Student: The target is ribosomal RNA small subunit methyltransferase I from Ignavibacteriota.

Target sequence: MLYIAATPIGNLEDITLRTIRILKEADLILCEDTRVTGILLRHLEIPHKEFIVINAFNEAKNLDKIIERISGVQSAVLVSDAGTPGISDPGVRLVNAARKAGIEIAAIPGPSSVTAALSIAGIPTDSYLYEGFLPLKKGRQKKLTQLSEIESTIVLFESSHRIEKLLNELSQFMPDRLILVMRELTKKFEETWEGFPGELIAAFPSKISKGEFVVLIAKTGFRRSDELKVNLPE

Starting nanobody, numbered sequentially: DVQLQESGGGLVQAGGSLRLSCAASGSLYSMKAVGWWRQAPGKEREFVARIVDEDDTELADSVKGRFTISIDSAENTLALQMNRLKPEDTAVYYCFAFRRRAYWGQGTQVTVSS

A model of the two together, with the target as the first chain:
């Protein structure tokens, strides 16, 4: 049995009771970073577990061996460093291979930064495009051009080191889109800023701000003071 | 909701000085950012000066050494002291404040004659 278990995105109180039980019962834990997962297990008072590290290299090279290890135990649990595994993290190839091998797979629902951000944004969410992190260099400009043509809400992730660069790029490619920048979701100093890219740049501190960001690009034409505008052809 | 009202605009000769003031309906110290932007005829609105987190002050390169931004806590007003004015400084000047979202004033005209 392979469980796909969600973990907190910034607040340890967000872990589900079922995830705690499944982690306690696990014979094998697959994770991105054993230090991050180890800290979580220590907080939960769960004794040392056997770990397998899952990353892009390991999934490409050792997949068959990892599947054999999962098949050899009663319960294995895949976790990411934060949130739901297999969305923007390593693990998609592992789950695909586990399905091909006939391994029983179950999701343990829980925290997700995407759903947390969308649930508090108050923008159109009936359709959205999840992009996660943009390319760092090659293909970045092409991707930004493509995104400027997408009418629906867009979900991006960004780091504190690159958020100012992203805001400047958004001001160039989509100056009239309403943007929400959500800093430190679920954490003590959680903040949400909204505005057009130029307004957000004007308010952004010149000092490096710590934390991780979810960036929402609202549906084309949406304004906070409007009733929801649905620009659909009849 | 924060309301902003600019004052102190007018006509001045090149080399002269003006002091713009912005009255706010809420405490300026509670804002994440406060500042001044301007828009010259036929141009996009451009950054002039800002204060972020009460002490992180920045001025546009074109006005450094000539303009000073400050908050008068007693009056709860944002000020822009403009010295050695040039015809290129002619624009509508807007007060700006930000807390989770942006608030703008209606603008005040500054005209610098040669």
């Amino acid at each position: 049995m392979l469980y796909i278990a969600a973990t907190p995105i910034g607040n340890l109180e967000d872990i589900t009771l079922r995830t705690i039980r499944i982690l306690k019962e696990a014979d094998l834990i697959l994770c991105e970073d054993t230090r991050v997962t180890g800290i979580l297990l220590r907080h939960l008072e769960i004794p040392h577990k056997e770990f397998i590290v899952i990353n892009a290299f390991n999934e490409a090279k050792n997949l068959d061996k990892i599947i054999e290890r999962i098949s050899g135990v009663q319960s294995a649990v895949l976790v990411s460093d934060a949130g739901t595994p297999g969305i923007s993290d390593p693990g998609v190839r592992l789950v695909n291979a586990a399905r091909k091998a006939g391994i029983e797979i179950a999701a343990i629902p829980g925290p997700s930064s995407v759903t947390a951000a969308l649930s508090i944004a108050g923008i159109p969410t009936d359709s959205y495009l999840y992009e996660g992190f943009l390319p760092l260099k090659k293909g970045r400009q092409k991707k930004l051009t493509q995104l400027s043509e997408i009418e629906s809400t867009i979900v991006l992730f960004e780091s504190s080191h690159r958020i100012e660069k992203l805001l400047n790029e958004l001001s160039q490619f989509m100056p009239d889109r309403l943007i929400l920048v959500m800093r430190e979701l679920t954490k003590k100093f959680e903040e949400t800023w909204e505005g057009f890219p130029g307004e957000l740049i004007a308010a952004f501190p010149s000092k490096i701000s710590k934390g991780e960001f979810v960036v929402l690009i609202a549906k084309t034409g949406f304004r906070r003071s409007d009733e929801l505008k649905v620009n659909l052809p009849e | 909701d924060v309301q902003l009202q600019e004052s102190g605009g007018g006509l001045v000769q090149a080399g002269g000085s003006l002091r713009l003031s912005c009255a706010a309906s809420g405490s300026l110290y509670s804002m994440k950012a406060v500042g001044w932007w301007r828009q010259a005829p036929g141009k996009e609105r451009e950054f002039v000066a800002r204060i972020v987190d009460e002490d992180d002050t920045e001025l546009a390169d074109s006005v450094k050494g000539r303009f000073t931004i400050s908050i008068d806590s007693a009056e709860n007003t944002l000020a822009l002291q403009m010295n050695r004015l040039k015809p290129e400084d002619t624009a509508v000047y807007y007060c700006f404040a930000f807390r989770r979202r942006a608030y703008w004033g209606q603008g005040t005209q500054v005209t610098v004659s040669s």

Tutor: Every structure and every effect of a sequence change discussed here is a computer prediction, not a measurement.

Student: What does D to E at position 56, in the binder's CDR2, do?

Tutor: Predicted affinity is about the same, so the starting design remains the incumbent. D56 hydrogen bonds to the target's loop residue S206, including its backbone, and the longer E56 keeps those bonds.

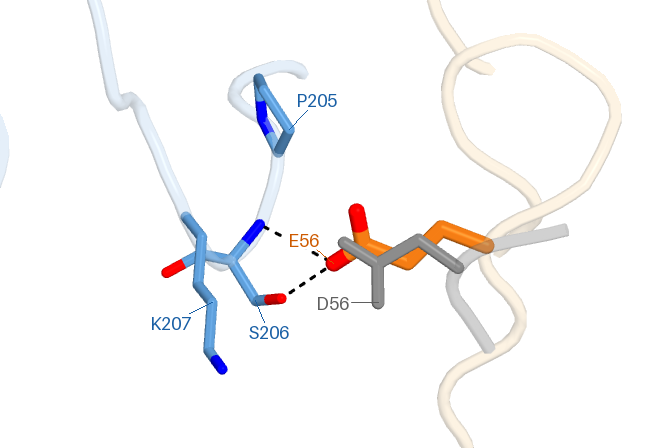
D to E at position 56 near target P205, S206 and K207, with the old side chain gray, the new one orange and target residues blue. These views use one predicted model apiece and draw its polar contacts as dashes; the text follows the consensus of the predictions, so the two can differ.

Student: And F to W at position 98, in CDR3?

Tutor: That variant is expected to be a far weaker binder. F98 nestles against target W193, L200 and A203, whereas tryptophan yields no reliable binding arrangement. Its double ring is probably too large for this hydrophobic patch.

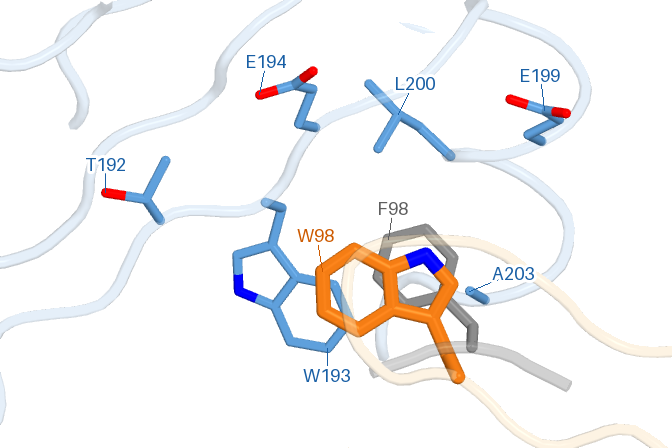
F to W at position 98, with target W193, L200 and A203.

Student: What about K to Q at position 32, V to L at 52 and E to D at 54, together?

Tutor: Predicted affinity is higher, and this becomes the incumbent. In CDR1, K32 lay against target W193 and P205, while Q32 keeps W193 and hydrogen bonds to E191. In CDR2, the larger L52 extends valine's contact with target P205 to A203 and S206. D54 hydrogen bonds to target S206, where E54 had no lasting contact.

The binder also shifts: its D56 now rests against S206, and its R50 loses a hydrogen bond to the target's F204 backbone. No single substitution can take the credit.

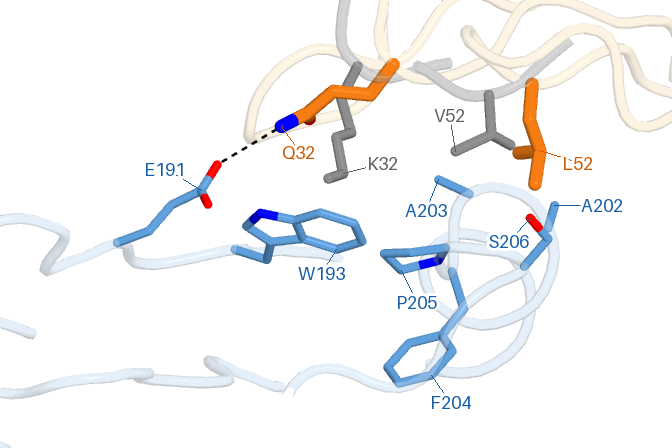
V to L at position 52 and K to Q at 32, with target E191, W193, A203, P205 and S206.

Student: How does D to E at position 56 fare in this setting?

Tutor: Here it is predicted to be harmful. E56 hydrogen bonds to target S206, and the binder's R50 regains its bond to F204. However, the binder's D54 loses its bond to S206, and L52 leaves A203 and S206. The extra length, tolerated earlier, seems to disturb these new neighbors.

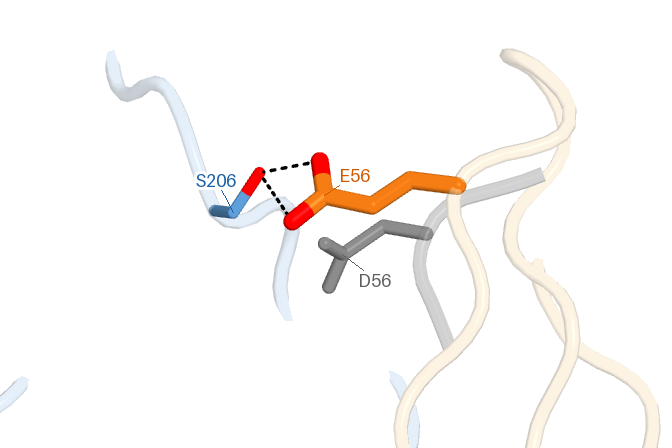
D to E at position 56, beside target S206.

Student: And D to R at position 56?

Tutor: Predicted affinity is lower. Arginine only grazes target S206, and the binder's L52 again loses A203 and S206. A long, positive side chain apparently fits this spot less well than aspartate.

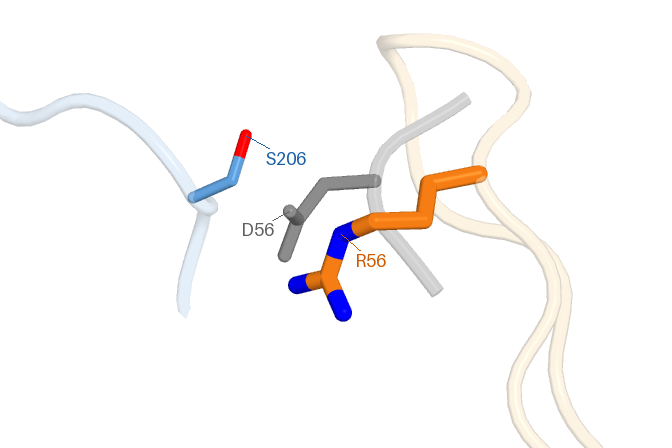
D to R at position 56, beside target S206.

Student: What happens with A to W at position 33, in CDR1?

Tutor: Expect a much weaker binder, with no dependable placement on the target. A33 sits against A203 in the target's helix, and two methyl groups meeting likely leave no room for an indole ring.

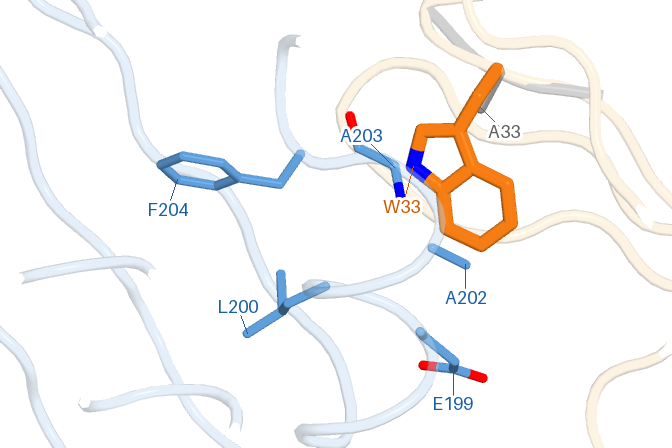
A to W at position 33, overlaid on the earlier design's pose, with target A202 and A203.

Student: How about Q to Y at position 32, R to N at 101 and A to G at 102?

Tutor: Predicted affinity is far lower, and the binder's position becomes uncertain. Q32 had bonded to target E191, R101 had brushed E194, and A102 had rested on E199. Tyrosine may crowd its site, or glycine may loosen CDR3, but the effects cannot be separated.

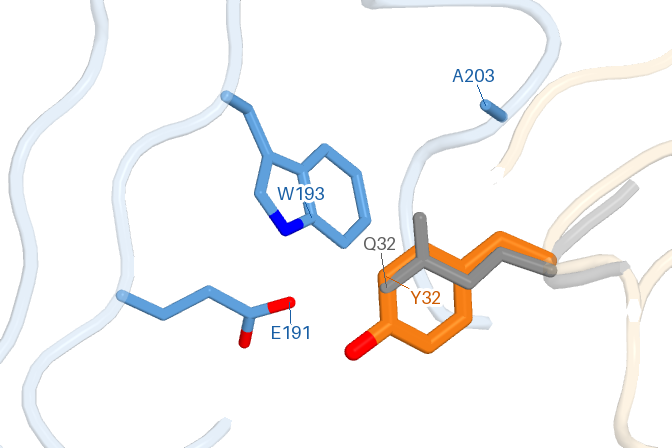
Q to Y at position 32, overlaid on the earlier design's pose, with target E191, W193 and A203.

Student: And F to Y at position 98?

Tutor: It is expected to be a weaker binder. Tyrosine keeps phenylalanine's contacts and hydrogen bonds to the target's E194 backbone, while the binder's D56 gains a bond to S206. But its Q32 and D54 lose their bonds to target E191 and S206. Making room for the hydroxyl may nudge the rest of the interface.

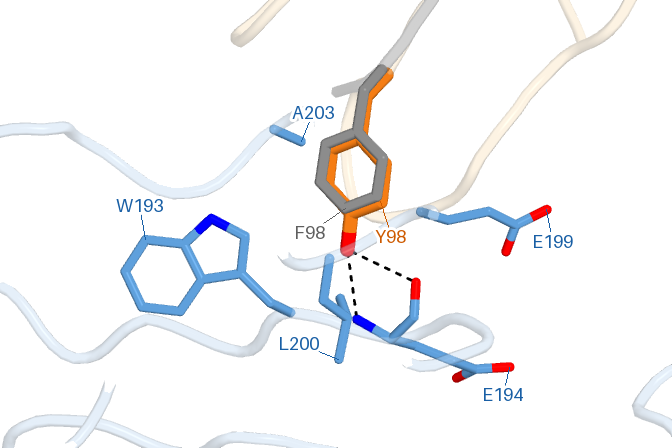
F to Y at position 98, with target W193, E194, L200 and A203.

Student: What of Q to R at position 32, F to K at 96 and R to F at 100?

Tutor: The combination is predicted to be very harmful, leaving no credible complex. Q32 had bonded to target E191, F96 had covered E199 and A202, and R100 had paired its backbone with E194. Swapping a packed ring for a charge could be costly, though any of these substitutions may be responsible.

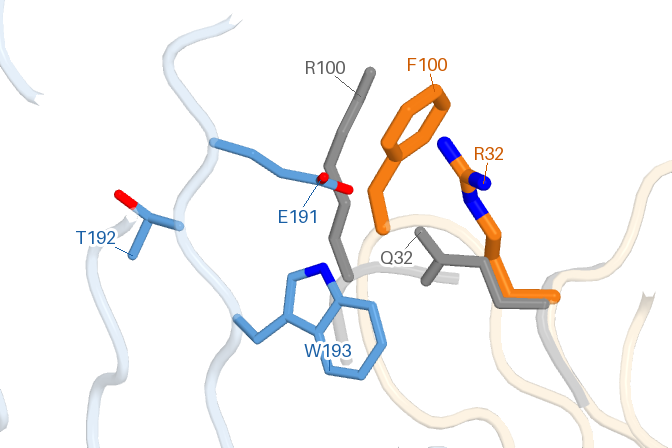
R to F at position 100 and Q to R at 32, overlaid on the earlier design's pose, with target E191, T192 and W193.

Student: And R to K at position 99, in CDR3?

Tutor: Predicted affinity is higher, making this the incumbent. Neither side chain touches the target consistently, and the binder's L52 and D56 actually stop packing against target S206. The contacts don't explain the gain.

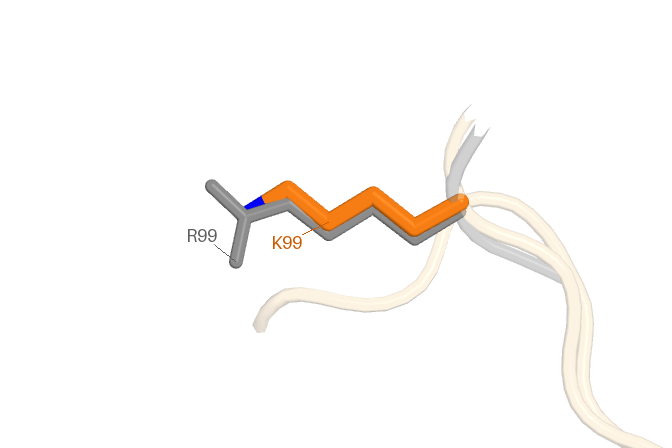
R to K at position 99, with no target residue close enough to draw.

Student: What does L to G at position 52 do?

Tutor: It gives a far lower predicted affinity and no trustworthy pose. Leucine covers target A203 and P205. Glycine removes that hydrophobic contact and probably makes CDR2 floppier.

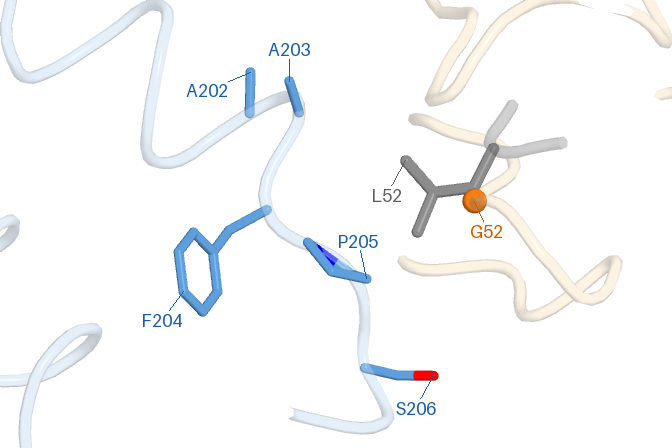
L to G at position 52, with target A203, P205 and S206.

Student: And A to Q at position 33?

Tutor: This is expected to be a much weaker binder. The close fit of alanine against target A203 gives way to no settled arrangement. Glutamine and tryptophan differ chemically but are both larger than alanine, which suggests a size limit.

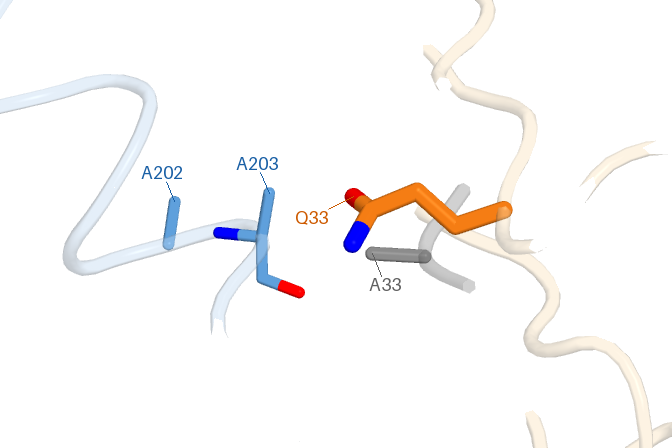
A to Q at position 33, with target A202 and A203.

Student: What about D to E at position 54, F to A at 96 and F to D at 98?

Tutor: Together they are predicted to be severely harmful, and the binder finds no convincing placement. D54 had bonded to target S206, and the phenylalanines had covered the target's helix and W193. Losing both rings and putting a charge at the hydrophobic patch is a plausible cause, though none is isolated.

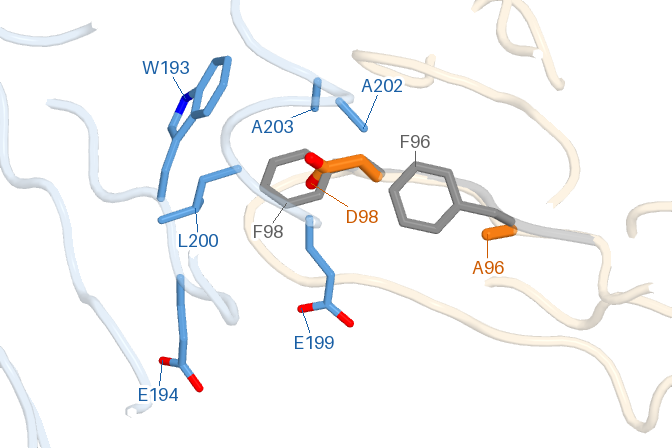
F to D at position 98 and F to A at 96, overlaid on the earlier design's pose, with target W193, L200, A202 and A203.

Student: And A to P at position 102, in CDR3?

Tutor: That is predicted to be helpful, and it becomes the incumbent. Proline rests on target E199 just as alanine did. Its ring may fit more snugly or steady the loop, but no new partner accounts for the gain.

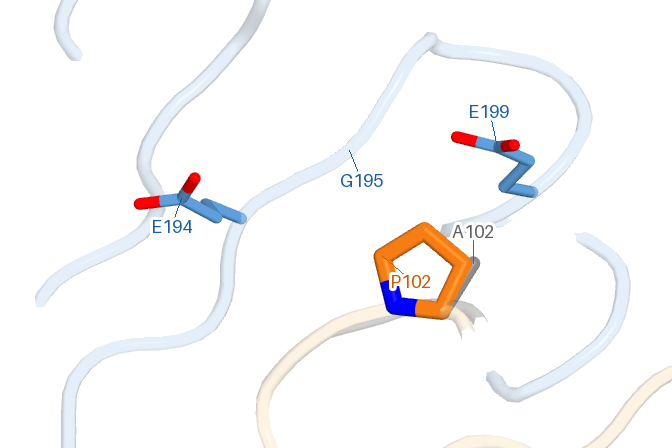
A to P at position 102, with target E194, G195 and E199.

Student: How does E to K at position 58, in CDR2, fare?

Tutor: It is predicted to be harmless but no help, so the incumbent stays. Neither residue makes lasting contact with the target, which probably explains why reversing the charge matters little.

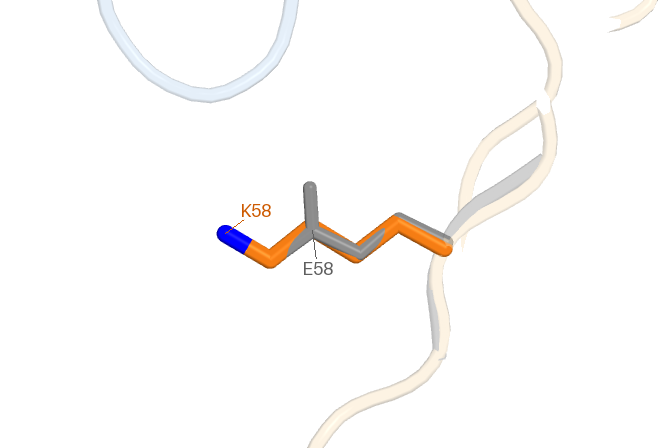
E to K at position 58, with no target residue close enough to draw.

Student: And D to Y at position 56?

Tutor: Predicted affinity is lower. Tyrosine leans on target S206 instead of hydrogen bonding to it. The binder's R50 gains bonds to the target's backbone at I201 and F204, but framework F47 loses contact with target A202. Again, a side chain larger than aspartate seems to unsettle its surroundings.

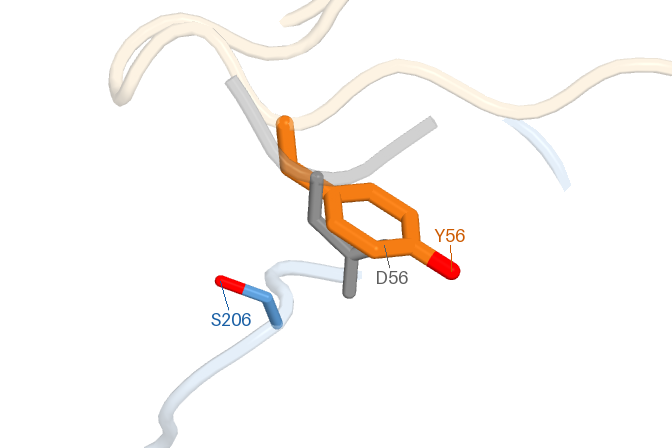
D to Y at position 56, beside target S206.

Student: Which design comes out best overall?

Tutor: The one carrying Q32, L52, D54, K99 and P102. It is expected to be a far stronger binder than the starting nanobody, and its interface is predicted with confidence.

Final sequence: DVQLQESGGGLVQAGGSLRLSCAASGSLYSMQAVGWWRQAPGKEREFVARILDDDDTELADSVKGRFTISIDSAENTLALQMNRLKPEDTAVYYCFAFKRRPYWGQGTQVTVSS

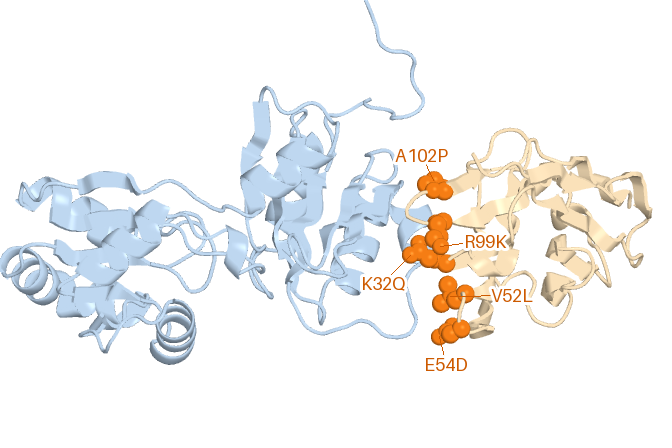
The whole final complex, with the target pale blue, the binder pale orange and side chains that differ from the start as orange spheres.

Student: So what does this target want from a binder?

Tutor: The predictions favor closely fitted hydrophobic side chains over the target's helix and neighboring W193. On the binder, that means phenylalanine at 98, tiny alanine at 33, leucine at 52 reaching target P205, and proline at 102. The binder's W37, F47, F96 and W104 add aromatic cover around target E199 and A202.

Polar contacts surround this core. The binder's Q32 hydrogen bonds to target E191, while R100 forms a salt bridge with E191 and pairs backbones with E194. Its R50 bonds to the target's A202 backbone, W104 to E199, and the short aspartates at 54 and 56 to S206. Lysine is favored over arginine at binder position 99, for unclear reasons.

The predictions argue against enlarging binder positions 33 or 98, stripping the side chain from 52, or lengthening 56 once its neighbors are in place. They also caution that a new hydrogen bond may come at the cost of existing ones.